# Minibinder design against a HigA family antidote protein

The target is a bacterial addiction module antidote protein of the HigA family.

Target sequence: MAPTGISQNRLAGALGVNPRRISELVNGKRTFTADTALRLARFFDVSPRFWMGLQAQYDLDRAADALDGRLEREVQPRDELDK

Starting binder: SPPPPEEEARLLLRAAILRILVRDGLPDENLIEYFRRRVRTSPDIGDDIRALMLEVIDEVIRERRRQ

Folding the sequences together gives this model.
């Protein structure tokens, strides 16, 4: 089990956010935003681009799975237009 | 009493990794390896945080595979 609400309160303080925001992030009820990425970047001393890049790749993979081949049927590459 | 800084960092890393990598079930192996490679090679991550991130990724994936 994840740490108690006291631990989440300390994390919220460290990130400068409301404890509810930490709880929602942990429980999957809140998306990972650029604001969150900036706060994590400062806390861990890593680039915010690092965090957002990881989420972007996840989102691309999920979208590709959901499209399930429709992209090739629905969108013609630019170099194939009018040829 | 409040947890030491390393335990606090580990808890936060778990939350972030869960929200990014394991939102709607296990990602495929290509995405997991992409995440590991990004952590392993990023010039903007200090060595102690890098090691911790790699540990957390493996732990999270192992726990989710057990379910």
């Amino acid at each position: 089990m994840a740490p108690t609400g006291i631990s989440q309160n300390r994390l919220a303080g460290a990130l400068g956010v409301n404890p509810r925001r930490i709880s929602e992030l942990v429980n999957g009820k809140r998306t990972f935003t650029a604001d969150t990425a900036l706060r994590l970047a400062r806390f861990f001393d890593v680039s915010p681009r690092f965090w957002m890049g990881l989420q972007a790749q996840y989102d691309l993979d999920r979208a590709a799975d959901a499209l399930d081949g429709r992209l090739e049927r629905e969108v013609q590459p630019r170099d194939e237009l009018d040829k | 009493s409040p947890p030491p800084p390393e335990e606090e960092a580990r808890l936060l890393l778990r939350a972030a990794i869960l929200r990014i990598l394991v939102r709607d079930g296990l990602p495929d192996e290509n995405l997991i390896e992409y995440f590991r490679r990004r952590v392993r090679t990023s010039p903007d991550i200090g060595d102690d945080i890098r090691a911790l991130m790699l540990e957390v990724i493996d732990e999270v994936i192992r726990e989710r595979r057990r379910q």

Every structure and outcome here is a computed prediction, and none has been checked by experiment.

## Helix 1 and the target's hydrophobic face

Step 1, L12H + R19E + R23D, comes out behind the starting design in the prediction. In the binder's first helix, Leu12 originally sits among target Leu11, Leu15, Leu40, Phe43 and Phe44, while Arg19 hydrogen-bonds to the backbone of target Arg30. Binder Arg23, in the following loop, forms a salt bridge with target Asp59. The variant has no reliable placement, so its contacts are unknown, but putting an acid opposite that aspartate may be part of the cost.

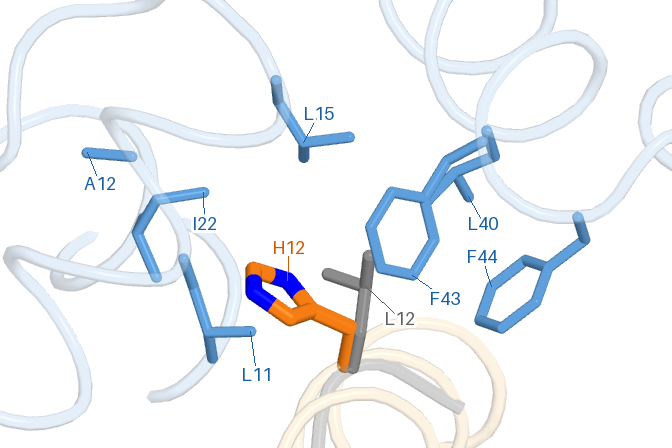
L12H, with the variant overlaid on the earlier pose, shows the old side chain in gray, the new one in orange and target residues including Leu11, Leu40 and Phe44 in blue. Throughout, dashed lines are the polar contacts of just the one model drawn; the text goes by what most predictions agree on, which may be fewer bonds.

Step 2, L12H + F35W, is also less likely to bind, by the model. Binder Phe35 in helix 2 rests against target Leu54, so this pair alters hydrophobic contacts on two helices at once. No dependable pose emerges, and although both steps share His12, neither tests it alone.

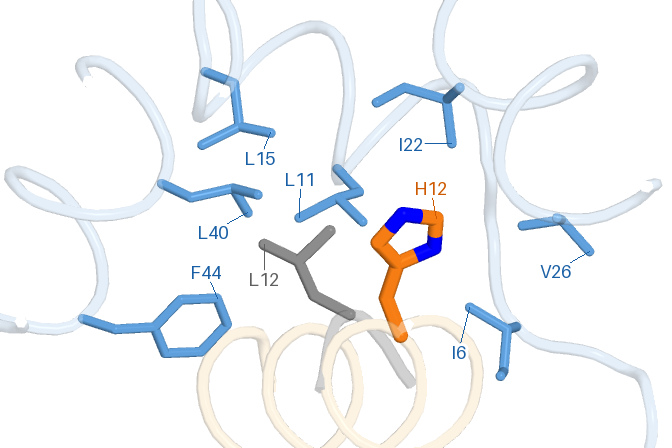
L12H is shown with target residues including Leu11, Leu15, Leu40 and Phe44.

## The charged edges

With E8R + V22G, step 3 falls behind in the prediction. Binder Glu8 in helix 1 has a salt bridge to target Arg10, which arginine cannot keep, while binder Val22 is a loop residue with no lasting target contact. The model cannot settle on a placement, leaving it unclear whether the charge reversal, a looser loop or their combination matters.

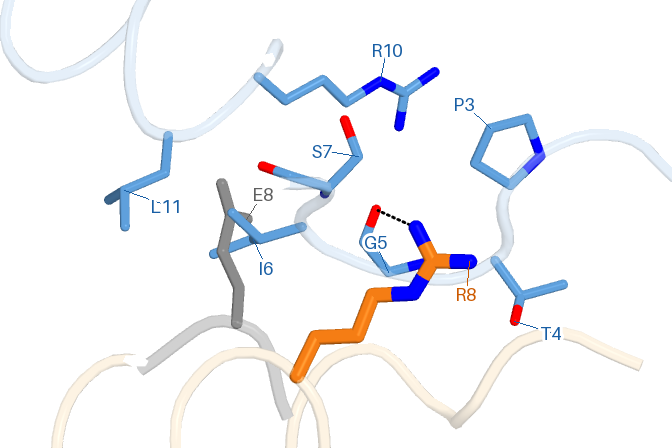
E8R is shown with target residues including Ser7, Arg10 and Leu11.

Step 4, D24N + D28S, leaves the prediction about level. In the loop before helix 2, binder Asn24 keeps the backbone hydrogen bond to target Tyr58 but loses the aspartate's salt bridge to target Arg62. Binder Ser28 removes a negative charge near target Asp61. A lost attraction and a relieved repulsion may cancel, and the starting sequence remains the working design.

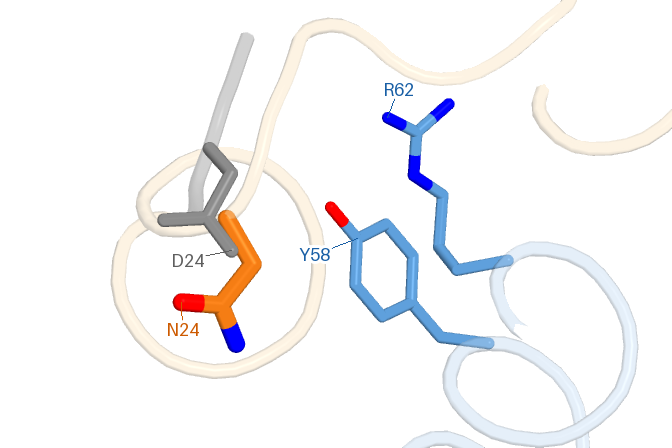
D24N is shown with target Tyr58 and Arg62.

## Both ends of helix 1 and the face of helix 2

Step 5 makes L13F + L21V, and the model finds it less likely to bind. Binder Leu13 lies against target Phe44 and Trp51, while Leu21, at the end of helix 1, grazes target Tyr58. The new pose is uncertain. Phenylalanine may be too bulky beside those rings, or the β-branched valine may suit the helix poorly.

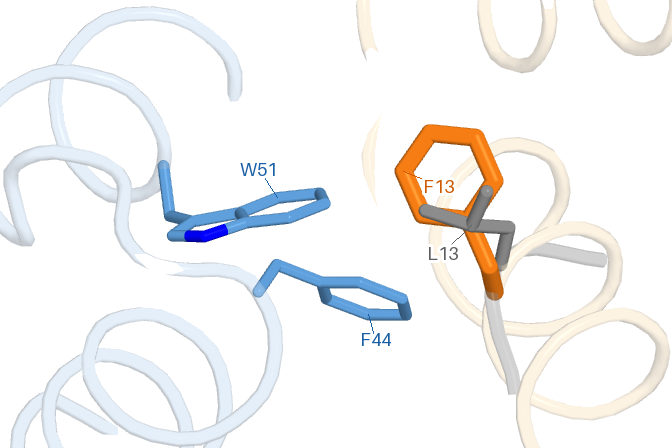
L13F, overlaid on the earlier pose, is shown with target Phe44 and Trp51.

Step 6, E8R + Y34A, comes out ahead in the prediction and becomes the working design. Binder Arg8 gives up the salt bridge and only brushes target Leu11 and Ala14, and Ala34 in helix 2 loses the tyrosine's contact with target Gln57. Elsewhere, binder Ile20 trades target Trp51 for Tyr58, and binder Leu21 takes over from Asp24 in making a backbone hydrogen bond to that tyrosine. Neither new side chain explains the gain directly, so the binder may simply seat differently. The Glu8 salt bridge appears dispensable here.

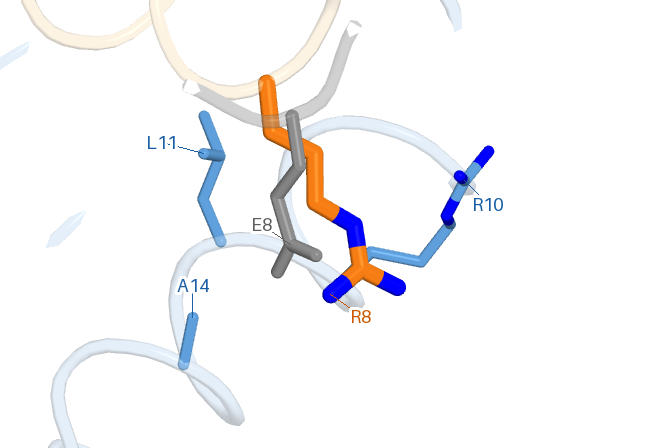
E8R is shown with target Arg10, Leu11 and Ala14.

E7V + L21P, step 7, lands far behind in the prediction, with no trustworthy pose. Binder Glu7 has only marginal contact with target Arg10, but binder Leu21 now both lies against and hydrogen-bonds to target Tyr58. Proline lacks an amide hydrogen and distorts helices, making it the likelier cause.

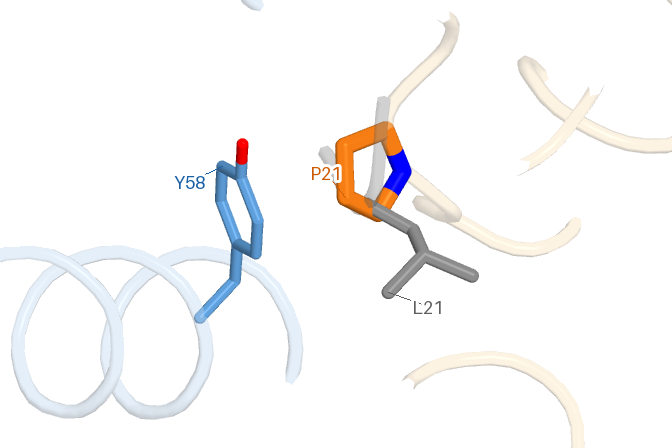
L21P is shown with target Tyr58.

Step 8 combines E7Q + R8Y + L31R and is less likely to bind, by the model. Binder positions 7 and 8 touch the target only lightly, whereas Leu31 in helix 2 leans on target Asp61 and Arg62. An arginine there could pair with the acid or be repelled by the base, and the variant's placement is too uncertain to tell.

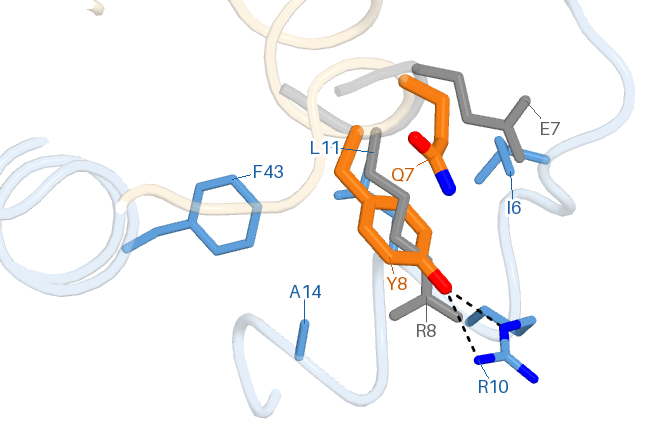
R8Y and E7Q are shown with target residues including Arg10, Leu11 and Phe43.

Step 9, L11I + R38Q, makes little difference to the prediction and is not kept. Binder Ile11 touches target Leu11 just as the leucine does. In helix 2, binder Gln38 lies along target Leu54 and Gln57 but loses the arginine's hydrogen bond to Gln57 and its salt bridge to target Asp61. Those polar links seem to add little, perhaps because water competes for them.

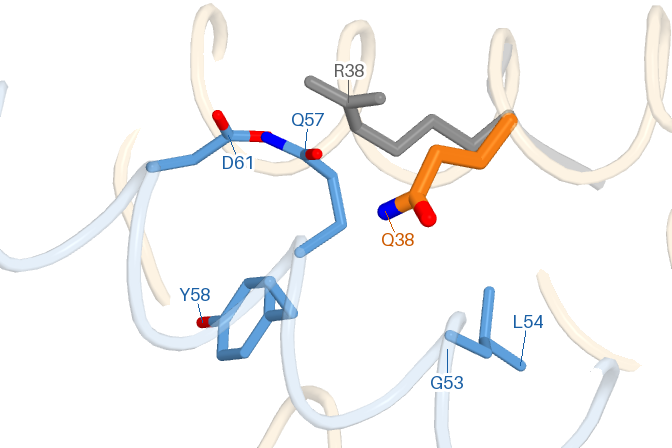
R38Q is shown with target residues including Leu54, Gln57 and Asp61.

## The middle of helix 1

Step 10, L12H + R19M, moves ahead in the prediction, and both replacements enter the working design. Binder His12 stays against target Leu40, Phe43 and Phe44 and adds a hydrogen bond to the backbone of target Ala14. Binder Met19 gives up the bond to target Arg30 and lies among target Leu25, Phe32 and Thr36, a largely nonpolar patch that should suit a flexible, uncharged chain. Since His12 also appears in steps 1 and 2, its effect seems to depend on the surrounding sequence.

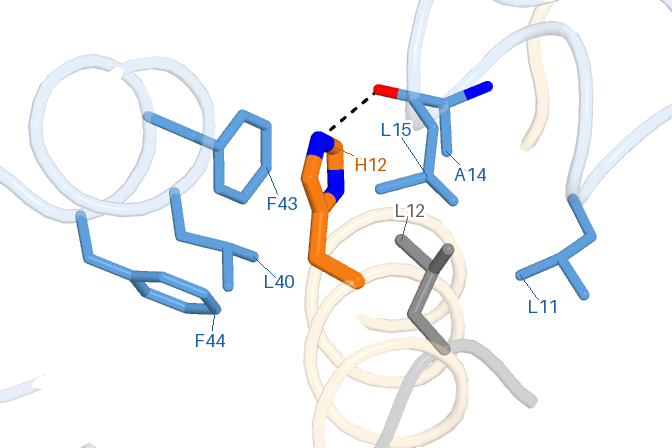
L12H is shown with target residues including Ala14, Leu40, Phe43 and Phe44.

By the model, step 11, A9N + A16L, is far less likely to bind. Binder Ala9 faces target Phe44, and binder Ala16 faces target Trp51. Small residues probably let helix 1 approach these rings closely, and larger ones may push it away, though there is no reliable pose to confirm this.

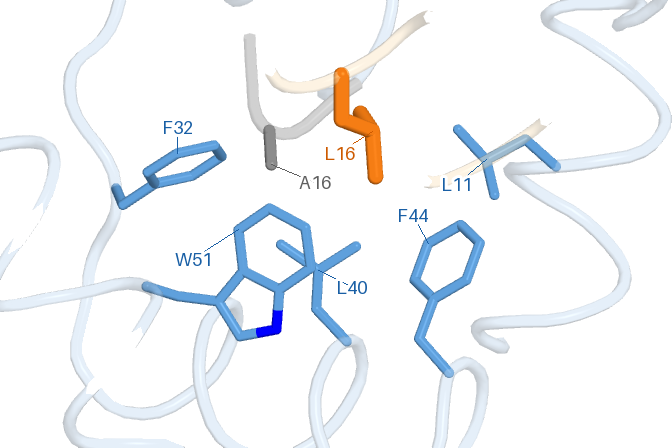
A16L is shown with target residues including Leu40, Phe44 and Trp51.

The prediction hardly moves in step 12, L13I + L18E, so the working design stands. Binder Ile13 keeps target Phe44 but no longer reaches Trp51, and binder Glu18 drops the leucine's contact with target Leu25. Neither lost contact appears essential.

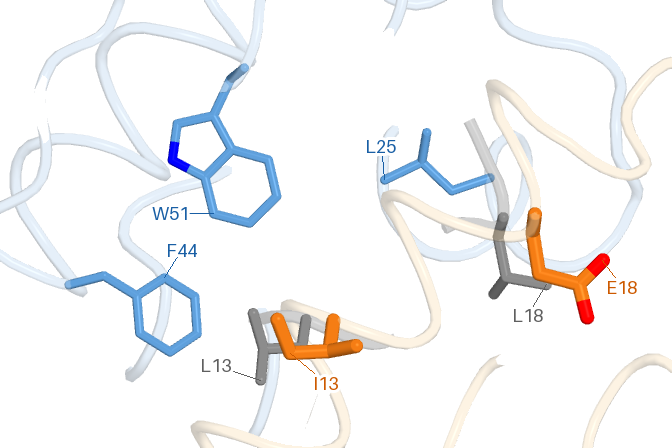
L13I and L18E are shown with target Leu25, Phe44 and Trp51.

Step 13, M19N + P27M + R38T, ends up far behind in the prediction and cannot be placed with confidence. At binder position 19, a short polar asparagine replaces the methionine lying against target Leu25 and Phe32. The binder also loses loop residue Pro27, which skims target Tyr58, and Arg38, which hydrogen-bonds to target Gln57. Arginine and methionine at 19, like arginine and glutamine at 38, suggest that reach helps at both sites, but the replacements cannot be separated.

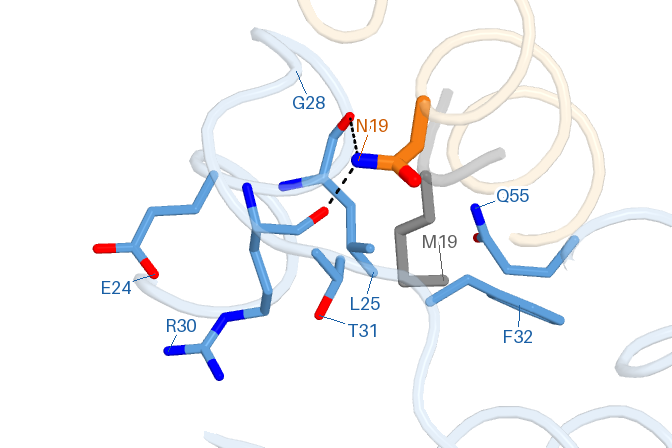
M19N is shown with target residues including Leu25, Arg30 and Phe32.

## Helix 3 and the target's aromatic cluster

Step 14, V22G + I49F, is more likely to bind, by the model, and is carried forward. In helix 3, binder Ile49 reaches only target Phe44, whereas Phe49 also meets target Val46, Phe50 and Trp51. Binder Gly22 just grazes target Val26. A ring filling out this aromatic cluster is the plausible source of the gain, although no variant isolates it.

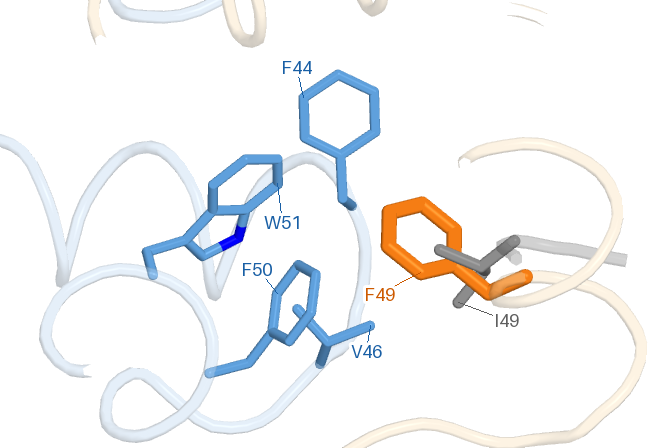
I49F is shown with target Phe44, Val46, Phe50 and Trp51.

## The flanks of the interface

A15I + F35W puts step 15 ahead in the prediction, and the working design takes both. Binder Ile15 meets the same target residues as the alanine, Ser7, Gln8 and Leu11, presumably filling the space more fully. Binder Trp35 stays on target Leu54, exchanges target Tyr58 for Gln57 and hydrogen-bonds to the Leu54 backbone, which phenylalanine's ring cannot do. His12 and Trp35, the pair from step 2, now coexist, so that earlier result seems to reflect the sequence around them.

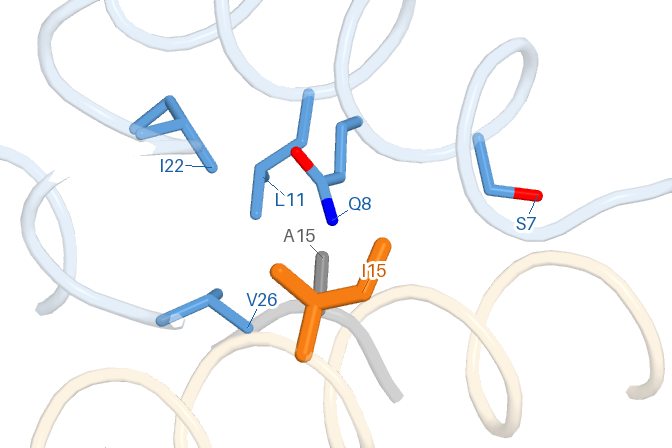
A15I is shown with target residues including Ser7, Gln8 and Leu11.

Step 16, P3E + L18E + D28S, comes out ahead in the prediction and is kept. Near the binder's N-terminus, Glu3 forms a salt bridge with target Arg10, where the proline has no stable contact. Binder Glu18 lies against target Val26 as the leucine does, and binder Ser28 turns a repulsion from target Asp61 and Asp65 into a hydrogen bond with Asp61. Binder Asp24 also regains its salt bridge to target Arg62. Better charge matching is a reasonable explanation, but L18E and D28S each appear in an earlier level step, and none of the three is tested alone.

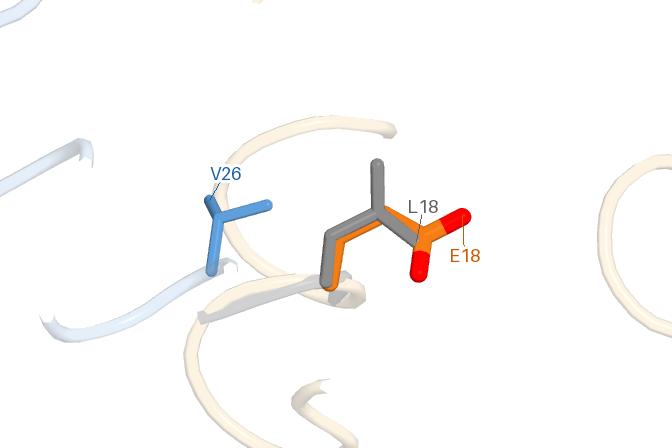
L18E is shown with target Val26.

## The whole interface

The design from step 16 is the best overall, with a confidently modelled interface, and it is far more likely to bind than the starting design, by the model.

Final binder: SPEPPEERARLHLRIAIEMILGRDGLPSENLIEAWRRRVRTSPDIGDDFRALMLEVIDEVIRERRRQ

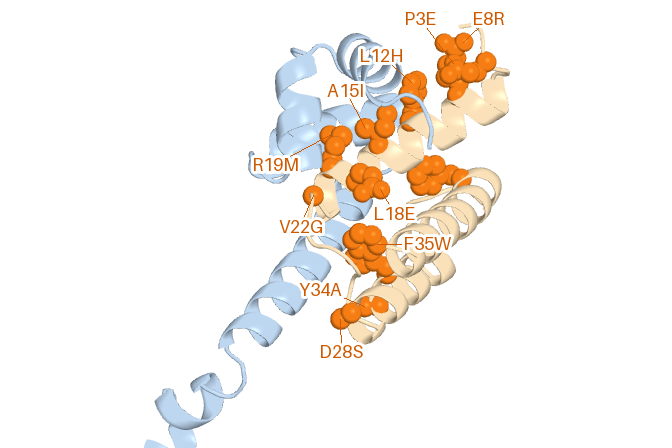
The final complex shows the target in pale blue, the binder in pale orange and side chains that differ from the start as orange spheres.

The predictions favor broad coverage of the target's hydrophobic face. On the binder, that means an aromatic ring at 49 against target Phe44, Phe50 and Trp51, and aliphatic residues at 13 and 15. It also means a long chain such as methionine at 19 by target Leu25 and Phe32, with Ile20 and Leu21 against target Tyr58. In the right surroundings, binder His12 fits beside target Phe43 and Phe44, and binder Trp35 combines nonpolar contact with a hydrogen bond at target Leu54.

At the edges, the favored design has acids at binder positions 3 and 24 facing target Arg10 and Arg62, and a neutral hydrogen-bonding residue at 28 beside target Asp61. The predictions argue against enlarging binder Ala9 and Ala16 together, placing proline at 21, or putting short polar residues at 19 and 38. Each of these warnings comes from combined replacements, and several replacements fare differently with different partners.